# Reading a minibinder's interface with ATP synthase subunit E

The starting design is a 68-residue minibinder that lays two helices against a largely hydrophobic, helical surface of A-type ATP synthase subunit E from a Candidatus Bathyarchaeota archaeon.

Target: MFKNTSENRVKKIYDYIQEELNKQYSKIMLDAEEKAQEIISEATANAKSLYLEKIDEIKNEFNKIKNKSIAEAEFNAKQKILKQKNELIHSIFDCALSKLKQYITTDVYVKFLEKSLMEIALNTRSGKIEILLCDSDTIISENIIKALEEKINHKLNTDVSFIISQEKIRAAGGFIARCADGKISYNYTFEAILDRIKEPLRPVVSKILFE

Starting design: GDDDDIREELIERFRKAAKALRKALKKMQKKGDDDGDEADAREALIEIIDVLIDMVLEAPSDDDDDDD

Modelled complex:
Amino acid sequence: MFKNTSENRVKKIYDYIQEELNKQYSKIMLDAEEKAQEIISEATANAKSLYLEKIDEIKNEFNKIKNKSIAEAEFNAKQKILKQKNELIHSIFDCALSKLKQYITTDVYVKFLEKSLMEIALNTRSGKIEILLCDSDTIISENIIKALEEKINHKLNTDVSFIISQEKIRAAGGFIARCADGKISYNYTFEAILDRIKEPLRPVVSKILFE
Amino acid sequence: GDDDDIREELIERFRKAAKALRKALKKMQKKGDDDGDEADAREALIEIIDVLIDMVLEAPSDDDDDDD
Repeated sequence: MFKNTSENRVKKIYDYIQEELNKQYSKIMLDAEEKAQEIISEATANAKSLYLEKIDEIKNEFNKIKNKSIAEAEFNAKQKILKQKNELIHSIFDCALSKLKQYITTDVYVKFLEKSLMEIALNTRSGKIEILLCDSDTIISENIIKALEEKINHKLNTDVSFIISQEKIRAAGGFIARCADGKISYNYTFEAILDRIKEPLRPVVSKILFE
Repeated sequence: GDDDDIREELIERFRKAAKALRKALKKMQKKGDDDGDEADAREALIEIIDVLIDMVLEAPSDDDDDDD
């Protein structure tokens, strides 16, 4: 077993050198691995930070779009409400006109004629007043008009003459009066009277109902 | 005159009915569909329409009938 002591000694030295080389090689590889892990870890942390920053940017962009969409919807809703308020006001007046048609066959309608013709007689004082009745009018006769003429002339001390025209008008109710050879015309149709009432009342209705 | 008094009375009726309608509509917005609030709104609308009819006709309150 000790026949080759010199060879055994050389082999020991050779093995020692190989082991030292392997230790140095292993140390270089471990240092490289450790540096590589540090580079990967830092790159991973930077990528995570960039990812979170990108998520925040997307979240902020989404919130801006959402807030703009809500503001537009609120503005559009306010515009619709204003339009509906105006439509309600118009519907009220249209409903009133529709119900007024039911009154042309009543005694209240004769009182309306008397009152309206009294106003006209006060303005004209004398002369021929031509009355154009609605084609739907079934109550107003020459006898009623003559009675009104006498009553009004007596009460107001006027000298007017009421004449029912052959010409009829298309209206829900009321009449048109022509005076002074047609130079002066009084529109007492329900539509015209409602229009005269509607415009002064429109701001009041809008203020009271919706403000 | 008498016509001015009637018109002022009709305008006041109109204001009252418009305020009643506003009150009923506001209640319906806050509480949802309450049958009592809907009936109040309907009554106020009817009164507004009746006042407009009376304004057009200038119907006197029944003075001639009361003199009997």

The binder's first helix rests on the target from Leu201 to Glu211. Its second runs from target Ile92 to a pocket lined by Leu100, Tyr103, Val108, Phe112 and Phe190, and an acidic tail follows. Residues numbered up to 68 here are the binder's, and all higher numbers are the target's.

Every structure and binding effect below comes from computer models, not measurements. Each mutant is made from the current lead, initially the starting design, and compared with it.

## The second helix and its partners on the first

Q: Ile53 touches target Ala96, Lys99, Leu100 and Tyr103, while Asp64 has no lasting contact. What do Ile53→Leu and Asp64→Leu do?

A: They are predicted to diminish binding. Leu53 loses Tyr103, Leu64 finds no partner, and Glu58 loses its salt bridge to Lys115, though Pro60 now meets that lysine. Position 53 may prefer a side chain that branches near the backbone.

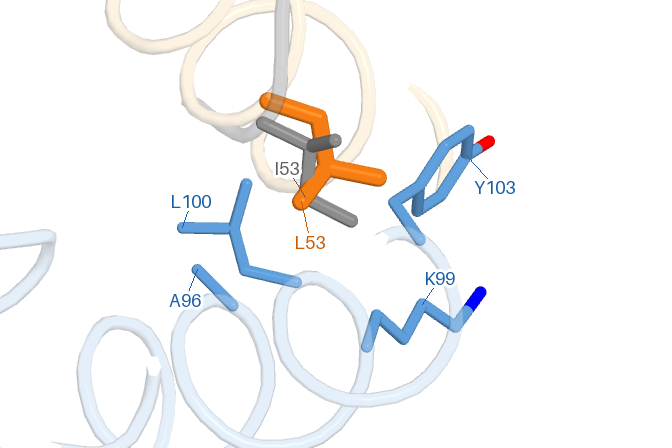
Ile53→Leu beside Ala96, Lys99, Leu100 and Tyr103, with the old side chain gray, the new one orange and target residues blue. Dashes in these pictures mark polar contacts in a single prediction; the text goes by what most predictions agree on, which may be fewer bonds.

Q: Arg22 hydrogen-bonds to the backbone of target Ile208 and Glu211 and leans on Leu209 and Glu211. Val56 sits among Leu100, Phe190, Ile193 and Leu194. How do Arg22→Lys and Val56→Ile fare?

A: The modelled interface deteriorates. Lys22 keeps the hydrogen bonds but rests on Ile208 instead, Ile56 keeps valine's neighbors, and Asp50 gains a salt bridge to Lys99. These contacts do not clearly explain the decline.

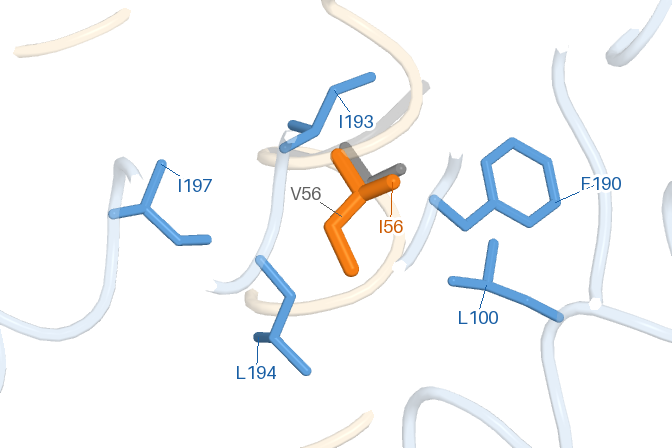
Val56→Ile among target Leu100, Phe190, Ile193 and Leu194.

Q: Ile6 has no regular partner, Arg15 lies against target Ile208, and Val56 fills its hydrophobic site. What follows from Ile6→Glu, Arg15→Trp and Val56→Met?

A: Predicted binding diminishes sharply, and no reliable binding arrangement emerges. Methionine may be too long for valine's space, but the other mutations could also be responsible.

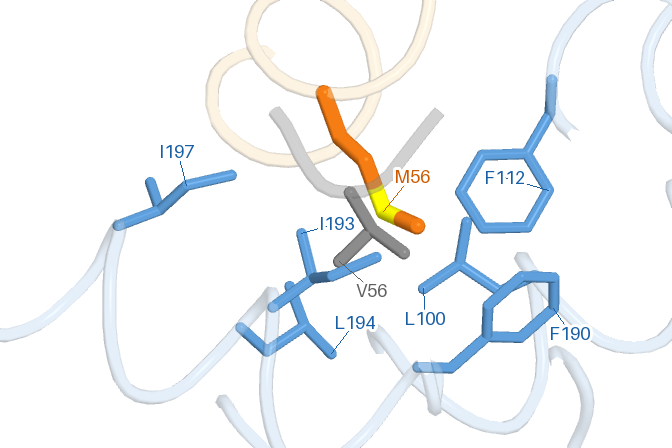
Val56→Met with target Leu100, Phe190, Ile193 and Leu194.

Q: Phe14 contacts target Leu201 and Val205, and Ala18 contacts Ile208 and Leu209. What about Phe14→Tyr with Ala18→Glu?

A: The modelled interface deteriorates severely, leaving the binder's placement uncertain. Both mutations bring polar groups to an oily surface, and burying glutamate's charge is probably costly.

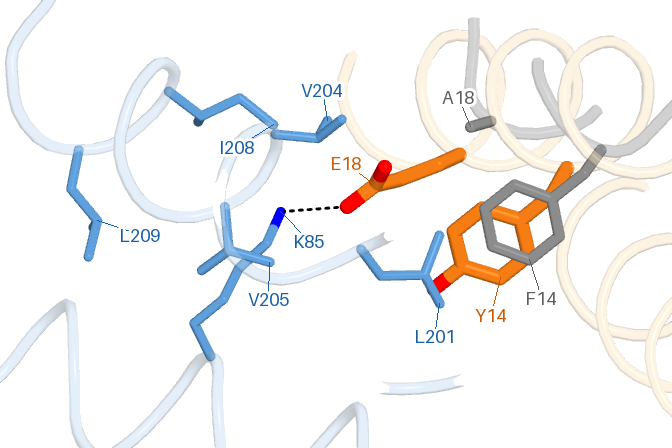
Phe14→Tyr and Ala18→Glu near target Leu201, Val205, Ile208 and Leu209.

Q: Ile48 grazes target Ile92, and Leu57 occupies the pocket between Leu100, Tyr103, Val108, Phe112 and Phe190. What happens with Ile48→Phe and Leu57→Ile?

A: The pair is predicted to diminish binding greatly, and the model cannot place the binder with confidence. Isoleucine's early branch may fit the pocket poorly, or the ring at 48 may crowd its neighbors.

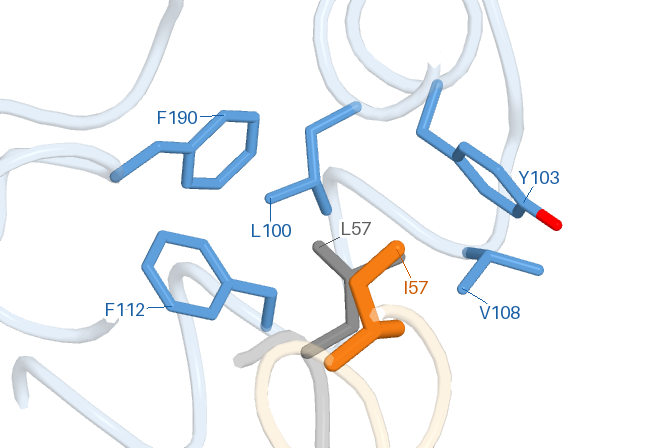
Leu57→Ile with target Leu100, Tyr103, Val108, Phe112 and Phe190.

Q: Phe14 covers target Leu201 and Val205, Leu52 covers Phe93 and Ala96, and Ile53 spans Ala96 to Tyr103. How does a mutant with Phe14→Val, Leu52→Ala and Ile53→Phe compare?

A: Its modelled interface deteriorates badly, with no dependable docking. Shrinking two side chains while enlarging another plausibly spoils the fit, even though all remain hydrophobic.

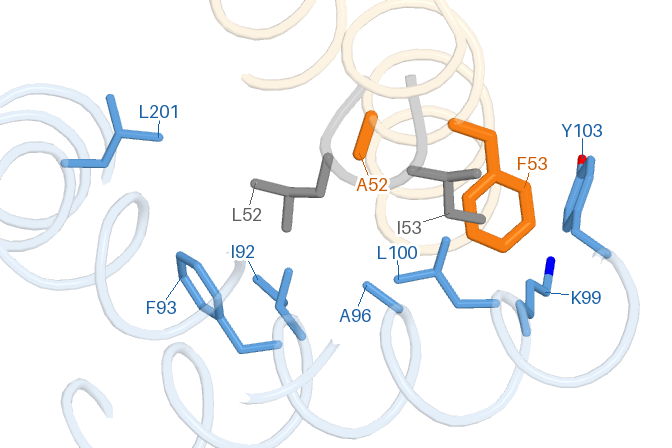
Ile53→Phe and Leu52→Ala laid onto the earlier design's pose, near target Phe93, Ala96, Leu100 and Tyr103.

Q: Val56 has only nonpolar partners. Glu58 meets target Lys115 through a salt bridge and a backbone hydrogen bond, close to the like-charged Glu119. What do Val56→Gln and Glu58→Asp bring?

A: Predicted binding diminishes steeply, and no trustworthy complex forms in the model. Glutamine's amide would probably lack hydrogen-bond partners in valine's site, while aspartate retains the negative charge near Glu119.

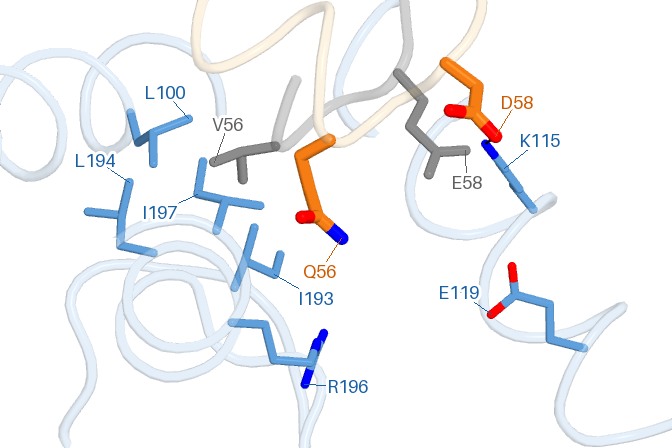
Val56→Gln and Glu58→Asp with target Leu100, Lys115, Glu119 and Ile193.

Q: Lys19 rests on target Ile208, and Leu52 on Phe93 and Ala96. What is the effect of Lys19→Tyr and Leu52→Glu?

A: The modelled interface deteriorates greatly, and the binder's position is unresolved. A charge pressed against Phe93 is the likelier cause, though it is not tested alone.

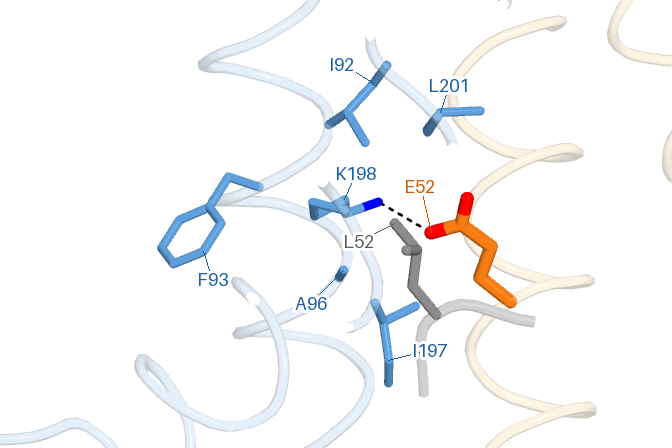
Leu52→Glu near target Ile92, Phe93 and Ala96.

## The first helix along Leu201 to Leu209

Q: Ala18 touches target Ile208 and Leu209, while Leu25 makes no consistent contact. What comes of Ala18→Leu and Leu25→Arg?

A: They are predicted to boost binding, and this mutant becomes the current lead. Leu18 keeps alanine's partners and also reaches Val204 and Val205, while Arg25 just brushes Leu88. Fuller coverage of the hydrophobic patch probably helps, although the two mutations are not separated.

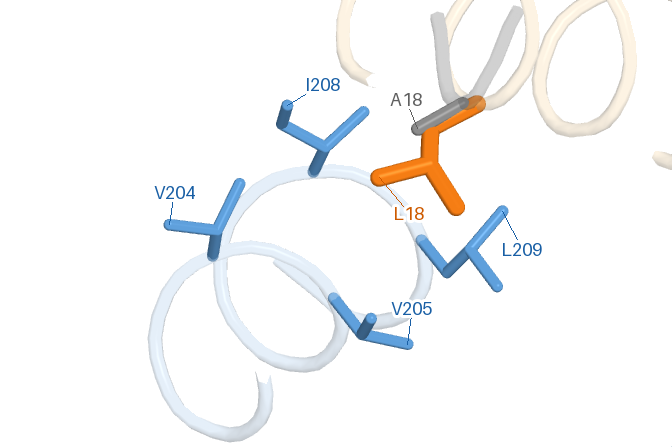
Ala18→Leu against target Val204, Val205, Ile208 and Leu209.

Q: Phe14 lies over target Leu201 and Val205, and Arg22 hydrogen-bonds to the backbone of Ile208. How do Phe14→Ile and Arg22→Ile perform?

A: The modelled interface deteriorates. Ile14 holds only Leu201, and Ile22 touches Ile208 and Leu209 without the hydrogen bond. The binder shifts, parting Arg15 from Ile208, Leu18 from Val204 and Leu21 from Leu209. The ring and the hydrogen bond may both help seat this helix.

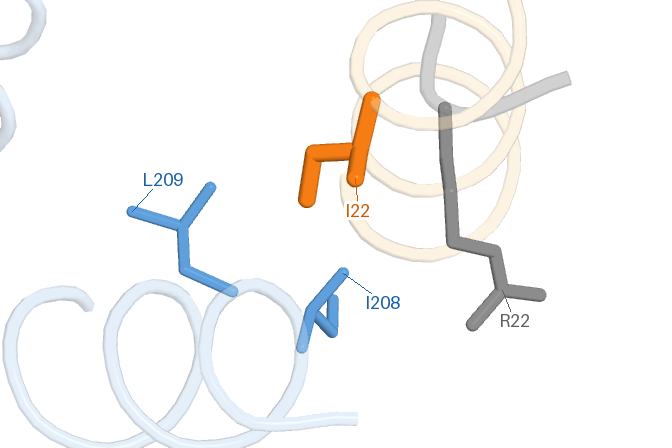
Arg22→Ile beside target Ile208 and Leu209.

## The second helix and the surrounding contacts

Q: Ile53 contacts target Ala96, Lys99, Leu100 and Tyr103. Glu58 bonds through its backbone to Lys115 and sits near Glu119. What do Ile53→Val and Glu58→Val do?

A: The modelled interface improves, making this the current lead. Val53 retains all of isoleucine's partners, Val58 keeps the backbone bond, and Pro60 settles against Phe112, Lys115 and Tyr188. Relief of repulsion from Glu119 may contribute, as may the more compact residue at 53.

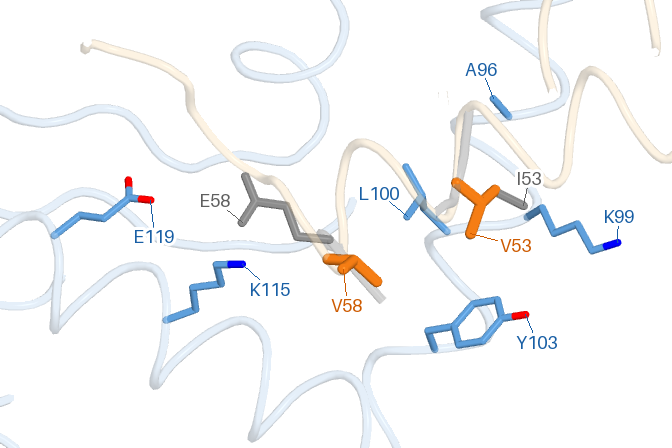
Ile53→Val and Glu58→Val with target Ala96, Leu100, Tyr103, Lys115 and Glu119.

Q: Leu52 meets target Phe93 and Ala96, Leu57 fills its pocket, and Pro60 touches Phe112, Lys115 and Tyr188. What follows from Leu52→Val, Leu57→Phe and Pro60→Leu?

A: Together they are predicted to diminish binding. Val52 keeps its partners, but Phe57 misses Phe112 and Phe190, and Leu60 touches Phe112 and Ile193. Val56 trades Phe190 for Ile197, and Val58 loses its backbone bond. Removing the rigid proline may unsettle this end of the helix.

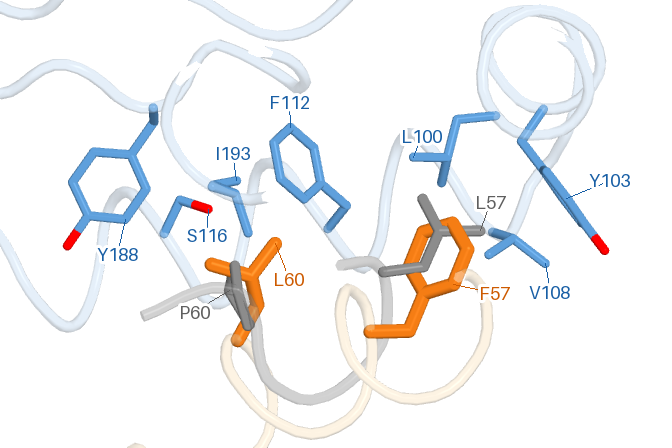
Pro60→Leu and Leu57→Phe near target Tyr103, Phe112, Tyr188 and Ile193.

Q: Phe14 rests on target Leu201 and Val205, Leu21 on Leu209, and Leu45 on Ile92. How do Phe14→Tyr, Leu21→Phe and Leu45→Val fare?

A: Predicted binding diminishes by a wide margin. Tyr14 adds Val204 and Ile208, and Val45 keeps Ile92, but Phe21 comes away from the target. Leu18 loses Val204, and Arg22 lets go of Ile208. The bulkier residues may push the first helix out of place.

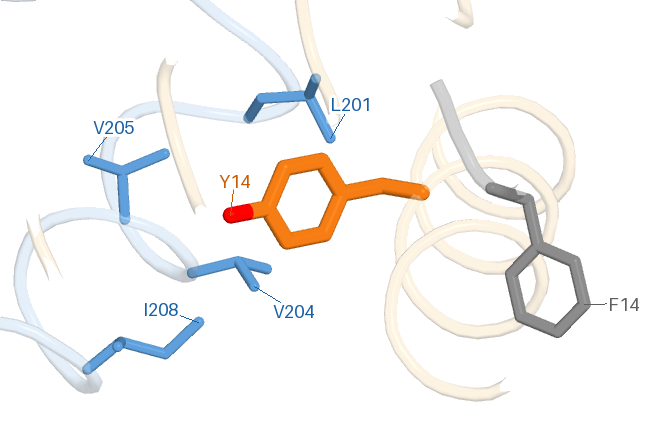
Phe14→Tyr with target Leu201, Val204, Val205 and Ile208, the old binder laid onto the new pose.

Q: Ile49 lies against target Cys95 and Ala96, and the backbone of Val58 bonds to Lys115. What about Ile49→Lys with Val58→Gln?

A: The modelled interface deteriorates. Gln58 keeps that bond and adds one to Glu119, but Lys49 loses Ala96, and Pro60 leaves Phe112, Lys115 and Tyr188. The lost packing apparently outweighs the new hydrogen bond.

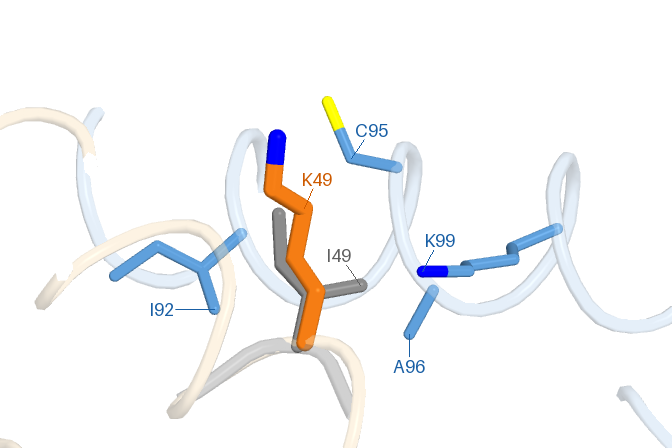
Ile49→Lys near target Ile92, Cys95, Ala96 and Lys99.

Q: Arg15 leans on target Ile208, and Leu57 reaches from Leu100 to Phe190 within its pocket. What results from Arg15→Met and Leu57→Asn?

A: They are predicted to diminish binding substantially. Met15 keeps Ile208, but Asn57 only skims Tyr103, Val108 and Phe112. Leu18 also loses Val204, Arg22 its packing against Ile208, and Pro60 its contact with Phe112. A small polar residue probably leaves the oily pocket underfilled.

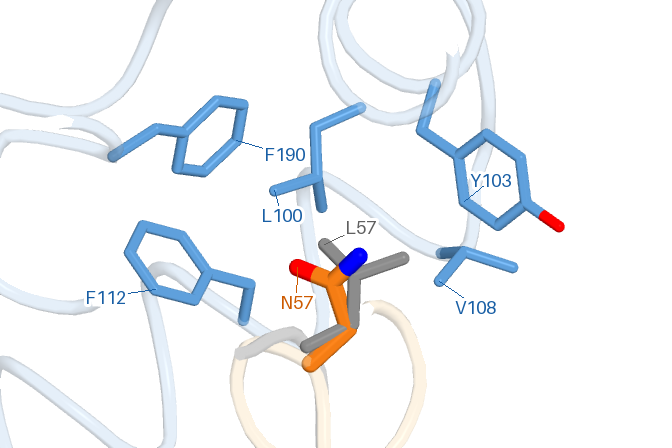
Leu57→Asn among target Leu100, Tyr103, Val108, Phe112 and Phe190.

Q: Arg22 touches and hydrogen-bonds to target Ile208, Arg25 now grazes Leu209 and Phe210, and Leu52 covers Phe93 and Ala96. What do Arg22→Thr, Arg25→Gly and Leu52→Lys do?

A: The modelled interface deteriorates drastically, with no credible docking. Lysine, like glutamate earlier, puts a charge on a nonpolar patch. Threonine's short reach and glycine's tendency to loosen helices may add to the cost.

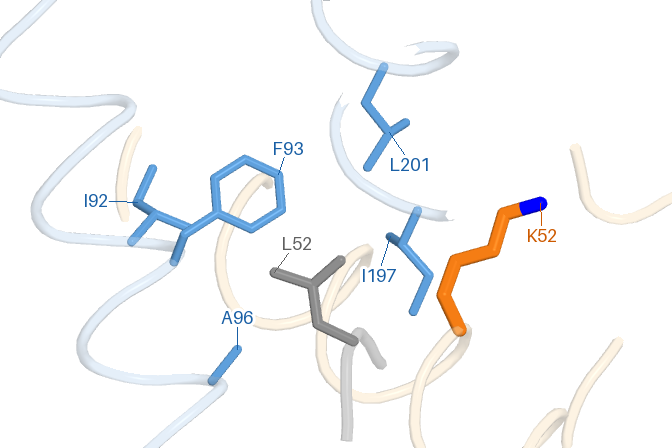
Leu52→Lys near target Ile92, Phe93 and Ala96.

## The tail and the Phe112 pocket

Q: Asp62, Asp64 and Asp66 have no stable contact with the target. What happens with Asp62→Gly, Asp64→Ile and Asp66→Pro?

A: The trio is predicted to boost binding and is carried into the current lead. Ile64 lies on Ile197 and Leu201, Pro66 on Pro200 and Val204, and Gly62 brushes Arg196 and Ile197. Backbone hydrogen bonds link Pro60 to Arg196 and Ser61 to Glu119, and Leu52 gains Ile92. Since leucine at 64 found no partner earlier, the glycine and proline may help a less charged tail lie down.

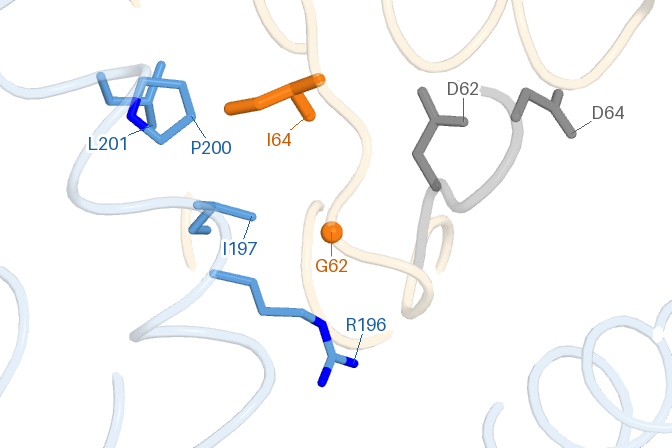
Asp64→Ile and Asp62→Gly with target Arg196, Ile197, Pro200 and Leu201, the old binder laid onto the new pose.

Q: Lys16 has no regular partner, and Leu57 contacts target Leu100, Tyr103, Val108, Phe112 and Phe190. How do Lys16→Arg and Leu57→Phe compare?

A: Predicted binding is essentially unchanged, so the current lead stays. Arg16 remains unengaged and Phe57 keeps all of leucine's partners, though Leu45 loses Ile92. The pocket seems able to accept a ring, so the earlier decline with Phe57 may reflect the accompanying mutations.

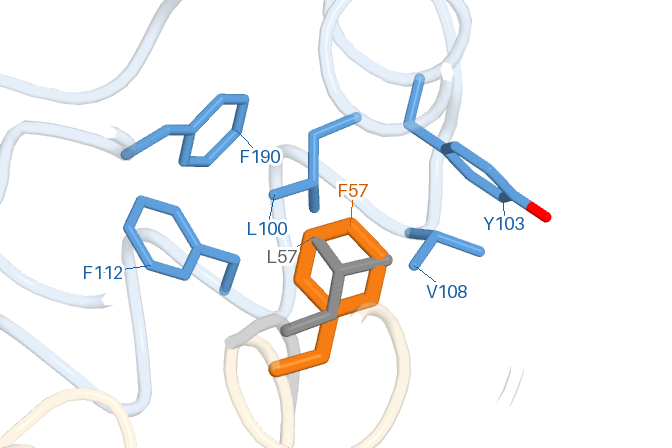
Leu57→Phe among target Leu100, Tyr103, Val108, Phe112 and Phe190.

## What this target wants

The best design combines Ala18→Leu, Leu25→Arg, Ile53→Val, Glu58→Val, Asp62→Gly, Asp64→Ile and Asp66→Pro. Its interface is modelled with confidence, and it is predicted to bind far better than the starting design.

Final design: GDDDDIREELIERFRKALKALRKARKKMQKKGDDDGDEADAREALIEIIDVLVDMVLVAPSGDIDPDD

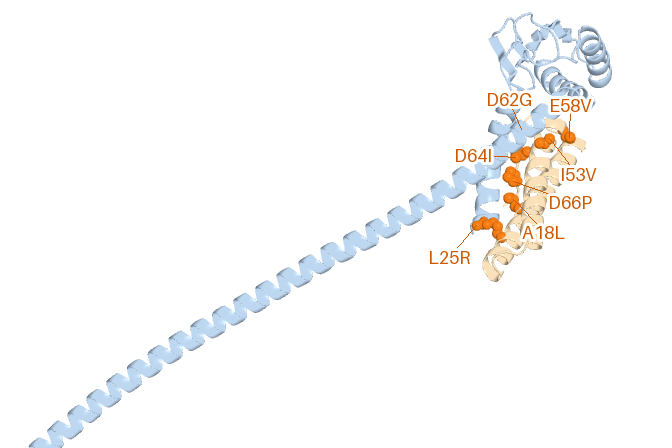
The whole final complex, with the target pale blue, the binder pale orange and side chains that differ from the start shown as orange spheres.

The predictions favor well-fitted hydrophobic side chains throughout the contact face, though combined mutations leave individual preferences tentative. On the first helix, Phe14, Leu18 and Leu21 cover target Leu201 to Leu209, while Arg22 and Arg25 bond to the target backbone. On the second, the models favor Ile49 and Leu52 around target Ala96, compact valines at 53 and 56, and leucine or phenylalanine at 57.

Beyond the helix, the predictions favor Val58, Pro60 against target Phe112 and Tyr188, and a tail that lays Ile64 and Pro66 along Ile197 to Val204. Charges suit the rim, where binder Asp3, Arg7 and Asp50 pair with target Lys115, Glu119 and Lys99, respectively. The models argue against charged or polar residues at 18, 49, 52, 56 and 57, extra bulk at 21, 53 and 56, and an acidic residue at 58 beside target Glu119.